Client: My target is ribosomal protein S8 from Alveolata: MQHACEMVVALLRTKALEQRTVYTPLSVQILDLLTREGYIRGFRVEGIKIRILLKQYQGAPVIRNVRVVSKPSRDIWLLPHELKHRTRFNTGLWIMQTPVGVISHRDCIEMGVGGKVLFAVNNGYQHWC

The starting design is an 89-residue minibinder: GDSEERVLALFEAMKNSKSGEVVEMAKHAEKLVAGGDEELKKKLAKVDGKKVKKKLKKMSADEAFNFIMKVGSAVDDDEDVEAVIEAHQ

Modelled complex:
Amino acid sequence: MQHACEMVVALLRTKALEQRTVYTPLSVQILDLLTREGYIRGFRVEGIKIRILLKQYQGAPVIRNVRVVSKPSRDIWLLPHELKHRTRFNTGLWIMQTPVGVISHRDCIEMGVGGKVLFAVNNGYQHWC
Amino acid sequence: GDSEERVLALFEAMKNSKSGEVVEMAKHAEKLVAGGDEELKKKLAKVDGKKVKKKLKKMSADEAFNFIMKVGSAVDDDEDVEAVIEAHQ
């Protein structure tokens, strides 16, 4: 699980317009969220692989910063109020693994669902909440 | 035929994994093969399901996932799958 997140994170840091990864249910859920939040153009499951269509803005990748929060030896689990407090100035996206799926920190707060913080992404505007 | 038997052995090995993600990857591939993806079937038949089974029995859920991720990448890229299986710890 942790290694799948790290692999997806590495793919998103690339300057290429397309990348491929092995299909996993977790990867699809992460990519679905990233598509909805506007960080990638989309993705397509092709056999046992996923083709990811990456996104650029003004010649640079839309995803400027990626931070892996949970590690194999240390998981970060947050209740909704803890998540709200920690992200109150954040303009990016915290990607949460929850019982209802992989969703944003904002959705977790709205739904009242806690979960595991997988990683965070932003487009370089994190400081300006 | 022979390809079908090898692929079924691989899917069975993966479905008995401690990793739920690996089980779902097997089900996904199984649906593709059942749907008539003969190219995928031939590629997967190159994988020695017995060796995969032996390795998976010794692995935690996380180890199983990482191992199958590497095997899957090698299969689709027409790389030396046997070398990947033998190299993984």

How does it sit?

Consultant: All structures and outcomes here are computed, not measured. On binder helix 2, E21, E24 and M25 cover target residues T24 to L26. Binder H28 rests against target Y23 and hydrogen-bonds to the backbone of target G47, which binder L32 also touches. From helix 3, L40 meets target I48.

On binder helix 5, F65, N66 and M69 cover target H3, A4, M7, V22 and T24. Binder D76 forms salt bridges with target R20 and K49, and binder D77 shares that lysine. Each trial is judged against the best design so far, called the reference.

Client: In the first trial, is binding preserved, improved or reduced following M69I and S73E?

Consultant: Improved, in the prediction, so both swaps carry forward. I69 keeps target M7 and V22 but loses T24, while E73 settles against target V22, which serine only grazed. The longer side chain may fill space there, though neither swap is isolated.

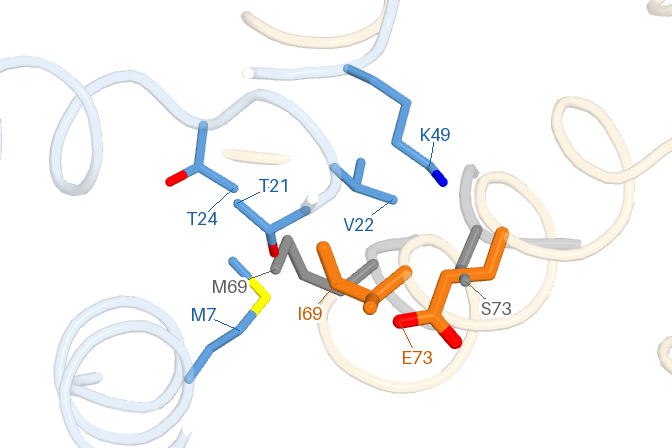
M69I and S73E near target M7, V22, T24 and K49, with old side chains gray, new ones orange and target residues blue. The close-ups each come from a single predicted structure, whose polar contacts are dashed; the text counts only contacts that most of the models share.

Client: Does the A29R, I69Y, E73D variant hold the target more tightly?

Consultant: Seemingly not; its predicted grip loosens sharply. In the reference, A29 skims target I48, I69 meets target M7 and V22, and E73 shares V22. The variant has no reliable placement, so crowding by the larger arginine and tyrosine is only a guess.

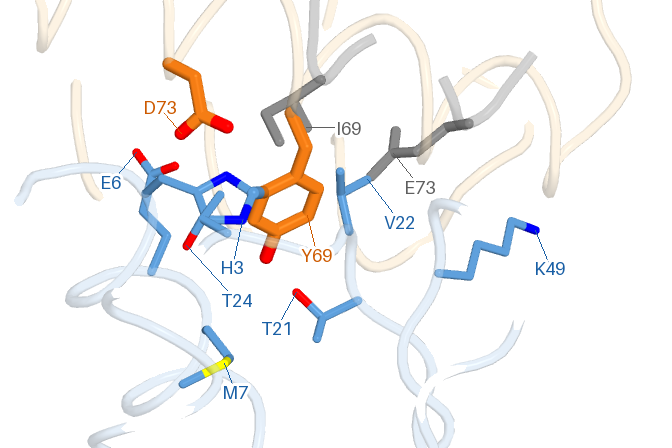
I69Y and E73D near target M7, V22, T24 and K49.

Client: Good or bad for binding: E21I with E24R?

Consultant: Very bad, as modelled. In the reference, E21 lightly brushes the target around T24 to L26, and E24 lies against target P25. The variant finds no dependable position. Losing two acids and adding a base may upset this face of the helix.

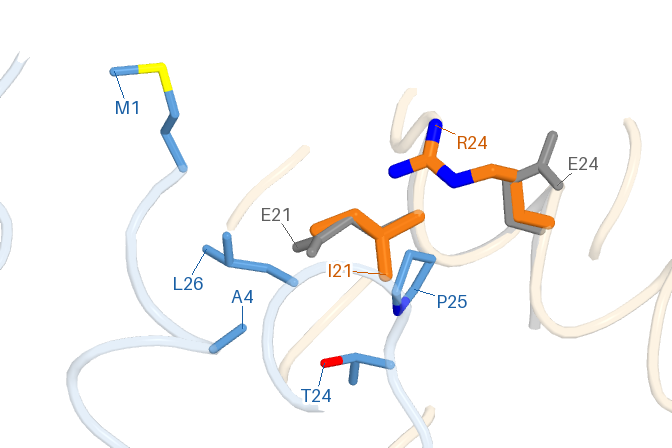
E21I and E24R, laid onto the earlier design's pose, near target T24, P25 and L26.

Client: Briefly, how does the L40Q, D77N variant fare against the reference?

Consultant: It is predicted to fare far worse, and its placement is uncertain. D77 only grazes target K49 in the reference, whereas L40 presses against target I48. A polar glutamine plausibly spoils that hydrophobic contact, though the lost charge could also matter.

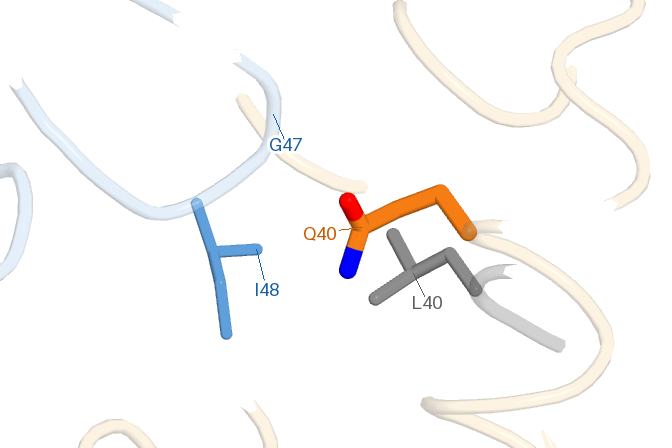
L40Q beside target G47 and I48.

Client: Were the binder to carry F65L and G72A, how would it fare?

Consultant: Likely far better, by the prediction, and it becomes the reference. F65 covered target H3, A4 and T24, while L65 merely brushes target M1 and T24. A72 sets a methyl group against target V22, which glycine hardly reached. Binder E21 regains target P25 and its hydrogen bond to the L26 backbone, although binder D62 and I69 lose target H3 and M7, respectively. Alanine may steady the helix and leucine may let it reseat, but the credit belongs to the pair.

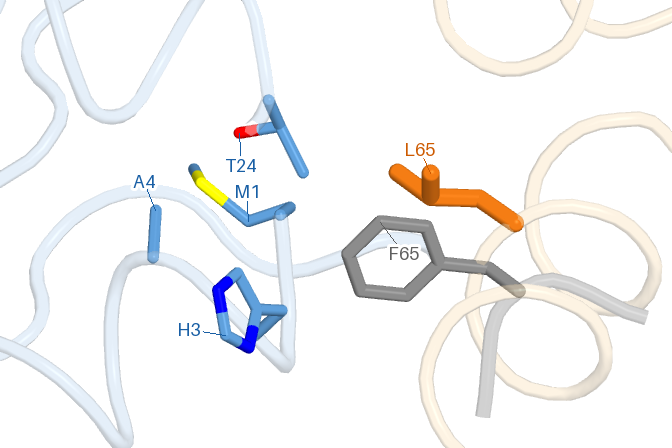
F65L near target M1, H3, A4 and T24.

Client: Could you check whether A72H with V75S gives the target a stronger partner?

Consultant: No, an equivalent one is predicted, so the reference stays. H72 trades target V22 for I48, while S75 gives up valine's contact with that same isoleucine. One change may offset the other.

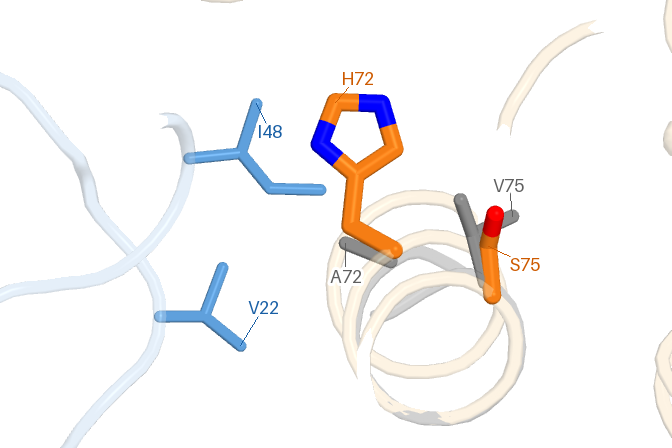
A72H and V75S beside target V22 and I48.

Client: Is binding preserved, improved or reduced following A29V and D76P?

Consultant: Reduced, as computed. Binder position 29 still only skims target I48. P76 keeps that isoleucine but loses aspartate's salt bridge to target K49, and binder E21 no longer nestles against target L26. Proline may also strain the helix.

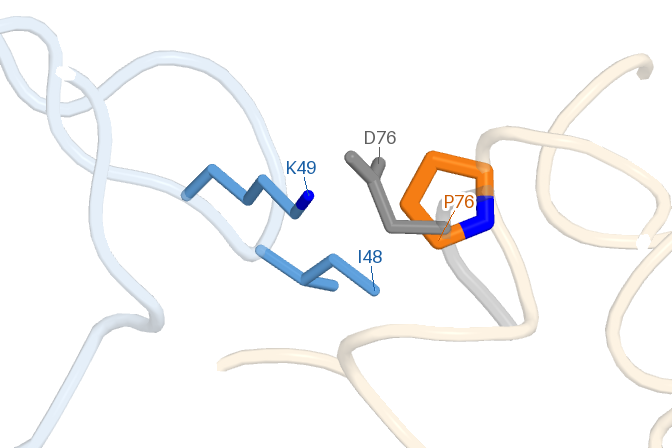
D76P beside target I48 and K49.

Client: Does the E73L, D76Q variant hold on more tightly?

Consultant: Seemingly not; its modelled grip loosens. L73 still meets target V22. Q76 touches target K49 without the salt bridge, and both it and binder V75 lose target I48. Removing two negative charges near a lysine probably costs attraction.

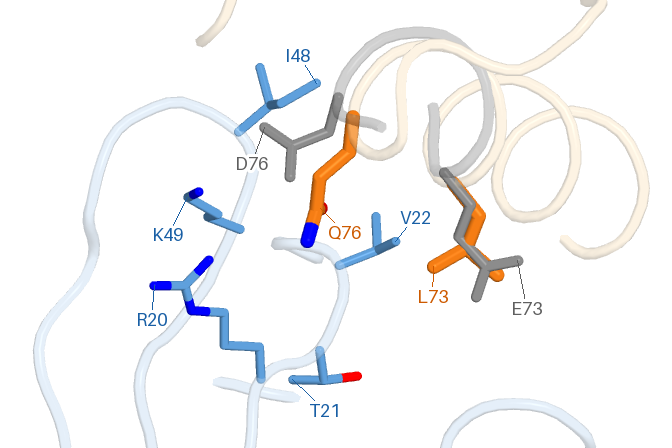
D76Q and E73L near target R20, V22, I48 and K49.

Client: Good or bad for binding: H28F with E73G?

Consultant: Very bad, in the prediction. F28 keeps target Y23 and adds V45, but its ring cannot make histidine's hydrogen bond to the target G47 backbone. G73 scarcely reaches target V22, and binder A72 loses it too. Either the missing bond or the thinner packing could be responsible.

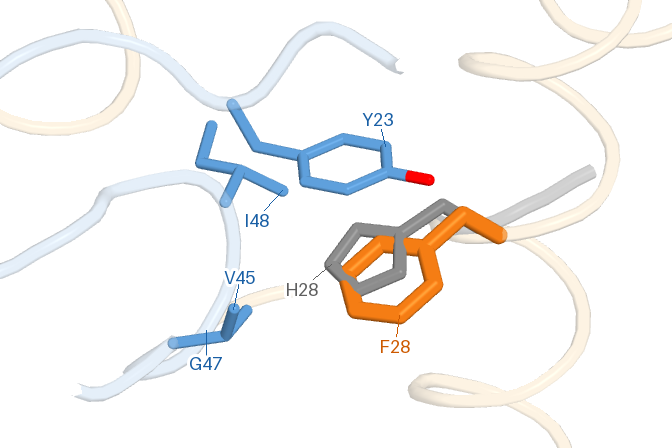
H28F among target Y23, V45, G47 and I48.

Client: How does the A29K, I69R variant compare with the reference?

Consultant: It is expected to fare far worse, with no trustworthy bound arrangement. In the reference, A29 lies near target I48, and I69 sits against target H3, V22 and T24. Long, positive side chains probably suit these partly hydrophobic surroundings poorly.

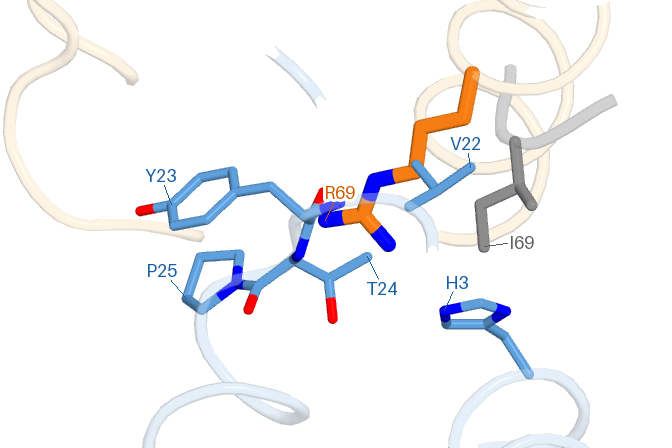
I69R, laid onto the earlier design's pose, near target H3, V22 and T24.

Client: Were the binder to carry E21T, M25A and D62N, how would it fare?

Consultant: Likely far worse, and the prediction cannot place it reliably. D62 has no steady contact in the reference, but E21 holds target P25 and L26, and M25 meets target T24. Shorter side chains may fail to reach that loop.

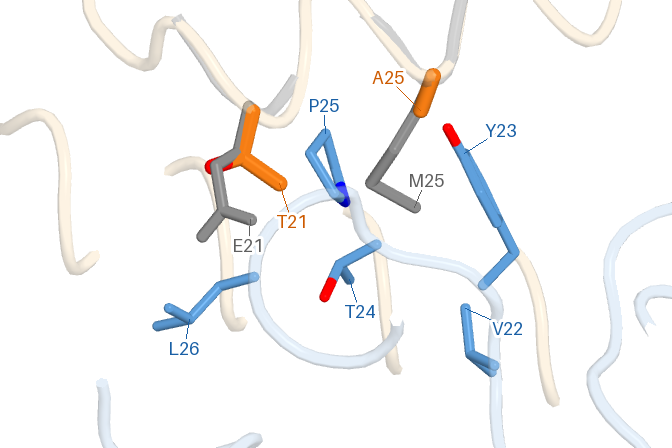
E21T and M25A, laid onto the earlier design's pose, near target T24, P25 and L26.

Client: Does H28V with D76E give the target a stronger partner?

Consultant: No, a far weaker one is predicted, without a settled position. Valine cannot reproduce H28's hydrogen bond to target G47 or lay a ring against target Y23. Glutamate keeps the charge that D76 offers target K49, but its extra length may alter the fit.

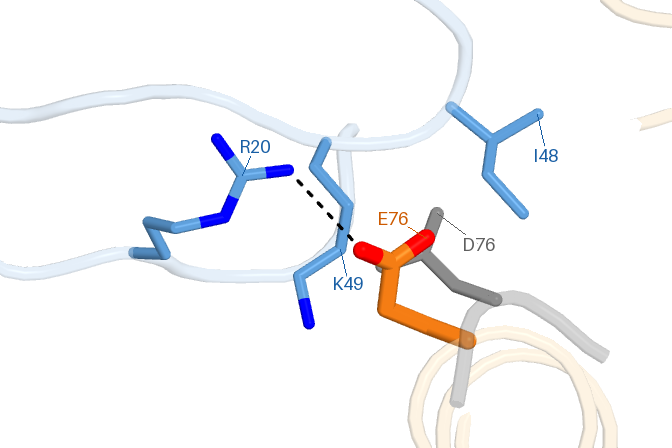
D76E near target R20, I48 and K49.

Client: Is binding preserved, improved or reduced following L32A and L40M?

Consultant: Reduced, as modelled. M40 still meets target I48, but A32 hardly reaches target G47, and binder E21 loses its packing against target L26. Leucine's bulk at position 32 may be useful for covering the target's glycine.

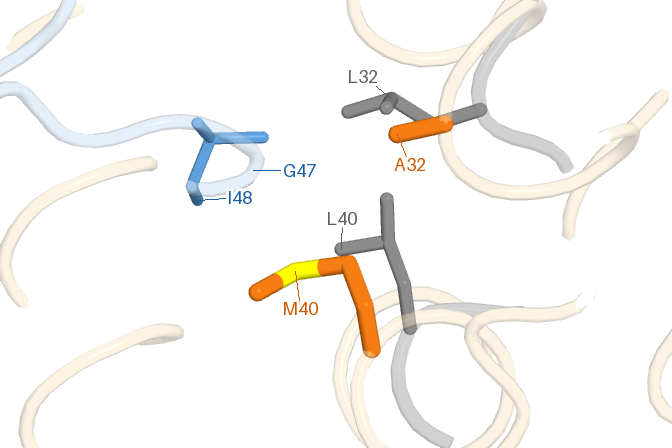
L40M and L32A beside target G47 and I48.

Client: Does the G1S, N66R, I69M variant hold on more tightly?

Consultant: Seemingly yes; predicted binding improves, and this becomes the reference. N66 hydrogen-bonded to target Q2, whereas R66 lies against target H3, hydrogen-bonds to it and forms a salt bridge with target E6. The restored M69 adds target A4 to H3, V22 and T24. Binder position 1 has no steady contact either way.

Elsewhere, binder E21 gains a hydrogen bond to target T24, binder L65 meets target Q2, and binder E73 pairs with target K49. Arginine's reach and charge are a plausible explanation, but the swaps come together.

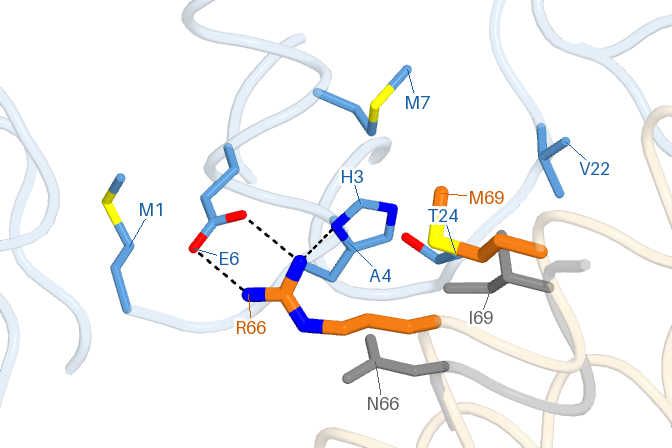
I69M and N66R near target H3, A4, E6, V22 and T24.

Client: Good or bad for binding: L40A, D62Y and E73Q?

Consultant: Very bad, as computed, and no convincing placement emerges. Alanine shortens the side chain that meets target I48, and glutamine removes the charge paired with target K49. Tyrosine adds bulk where D62 only skims target Q2 and H3. Any of these could contribute.

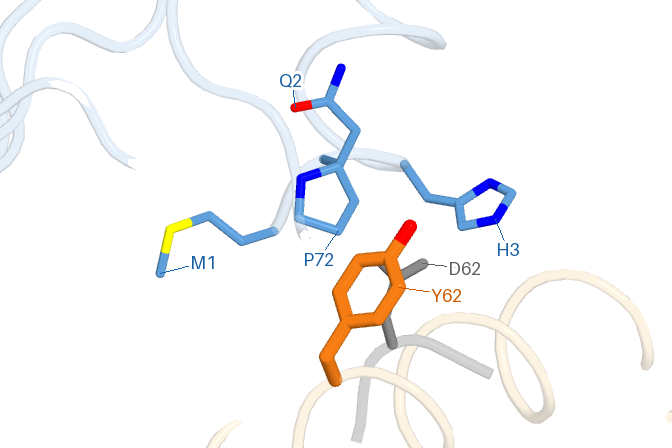
D62Y near target M1, Q2 and H3.

Client: How does the A29L, A72P variant fare against the reference?

Consultant: It fares far worse in the prediction. L29, like alanine, only grazes target I48. P72 keeps target V22 and, along with binder L32, gains target I48. However, binder E21 loses its bond to target T24, and binder L65 and M69 lose target Q2 and A4, respectively. Proline may distort helix 5 and shift the interface.

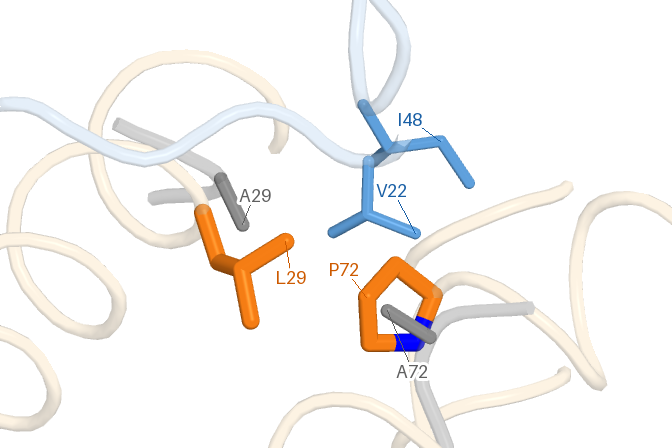
A72P and A29L beside target V22 and I48.

Client: Were the binder to carry M25F and L65Y, how would it fare?

Consultant: Likely far worse, as modelled. F25 moves from target T24 to V22 and I48. Y65 leaves target Q2 for H3, A4 and M7, hydrogen-bonding to the A4 backbone. Despite other gains, binder E21 loses target P25 and its bond to L26, and binder M69 loses target H3. The large rings may push the binder out of its seat.

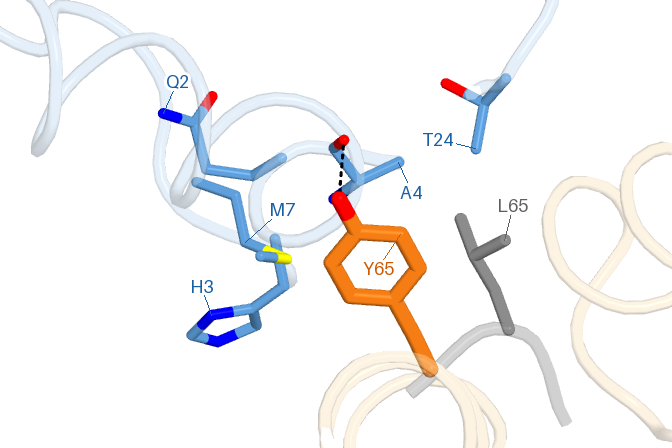
L65Y near target Q2, H3, A4 and M7.

Client: Which design comes out best overall?

Consultant: The one carrying G1S, F65L, N66R, G72A and S73E, with methionine back at position 69. It is predicted to bind far better than the start, with a confidently modelled interface: SDSEERVLALFEAMKNSKSGEVVEMAKHAEKLVAGGDEELKKKLAKVDGKKVKKKLKKMSADEALRFIMKVAEAVDDDEDVEAVIEAHQ

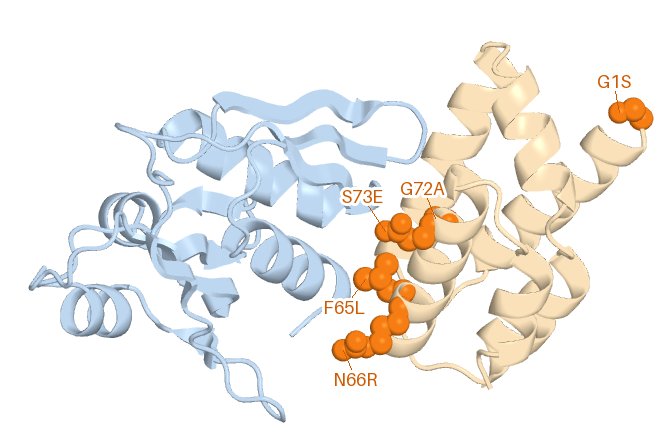
The whole final complex, with the target pale blue, the binder pale orange and side chains that differ from the start as orange spheres.

Client: So what does this target want from a binder?

Consultant: The predictions favor hydrophobic cover for target V22 and I48, flanked by well-placed polar groups, though grouped swaps make each preference an inference. On binder helix 2, they favor E21 hydrogen-bonding to target T24 and L26, a flexible M25, and H28 bonding to the target G47 backbone. Binder L32, L40 and V75 cover target G47 and I48.

On binder helix 5, they favor leucine over an aromatic ring at 65, methionine or isoleucine at 69, and alanine at 72. Charges should match, with binder R66 facing target E6, and binder E73 and D76 facing the basic patch of target R20 and K49.

They disfavor variants with proline in helix 5, long positive side chains at 29 or 69, trimmed leucines at 32 or 40, or lost hydrogen bonds and salt bridges. New contacts seem to help little when they displace these.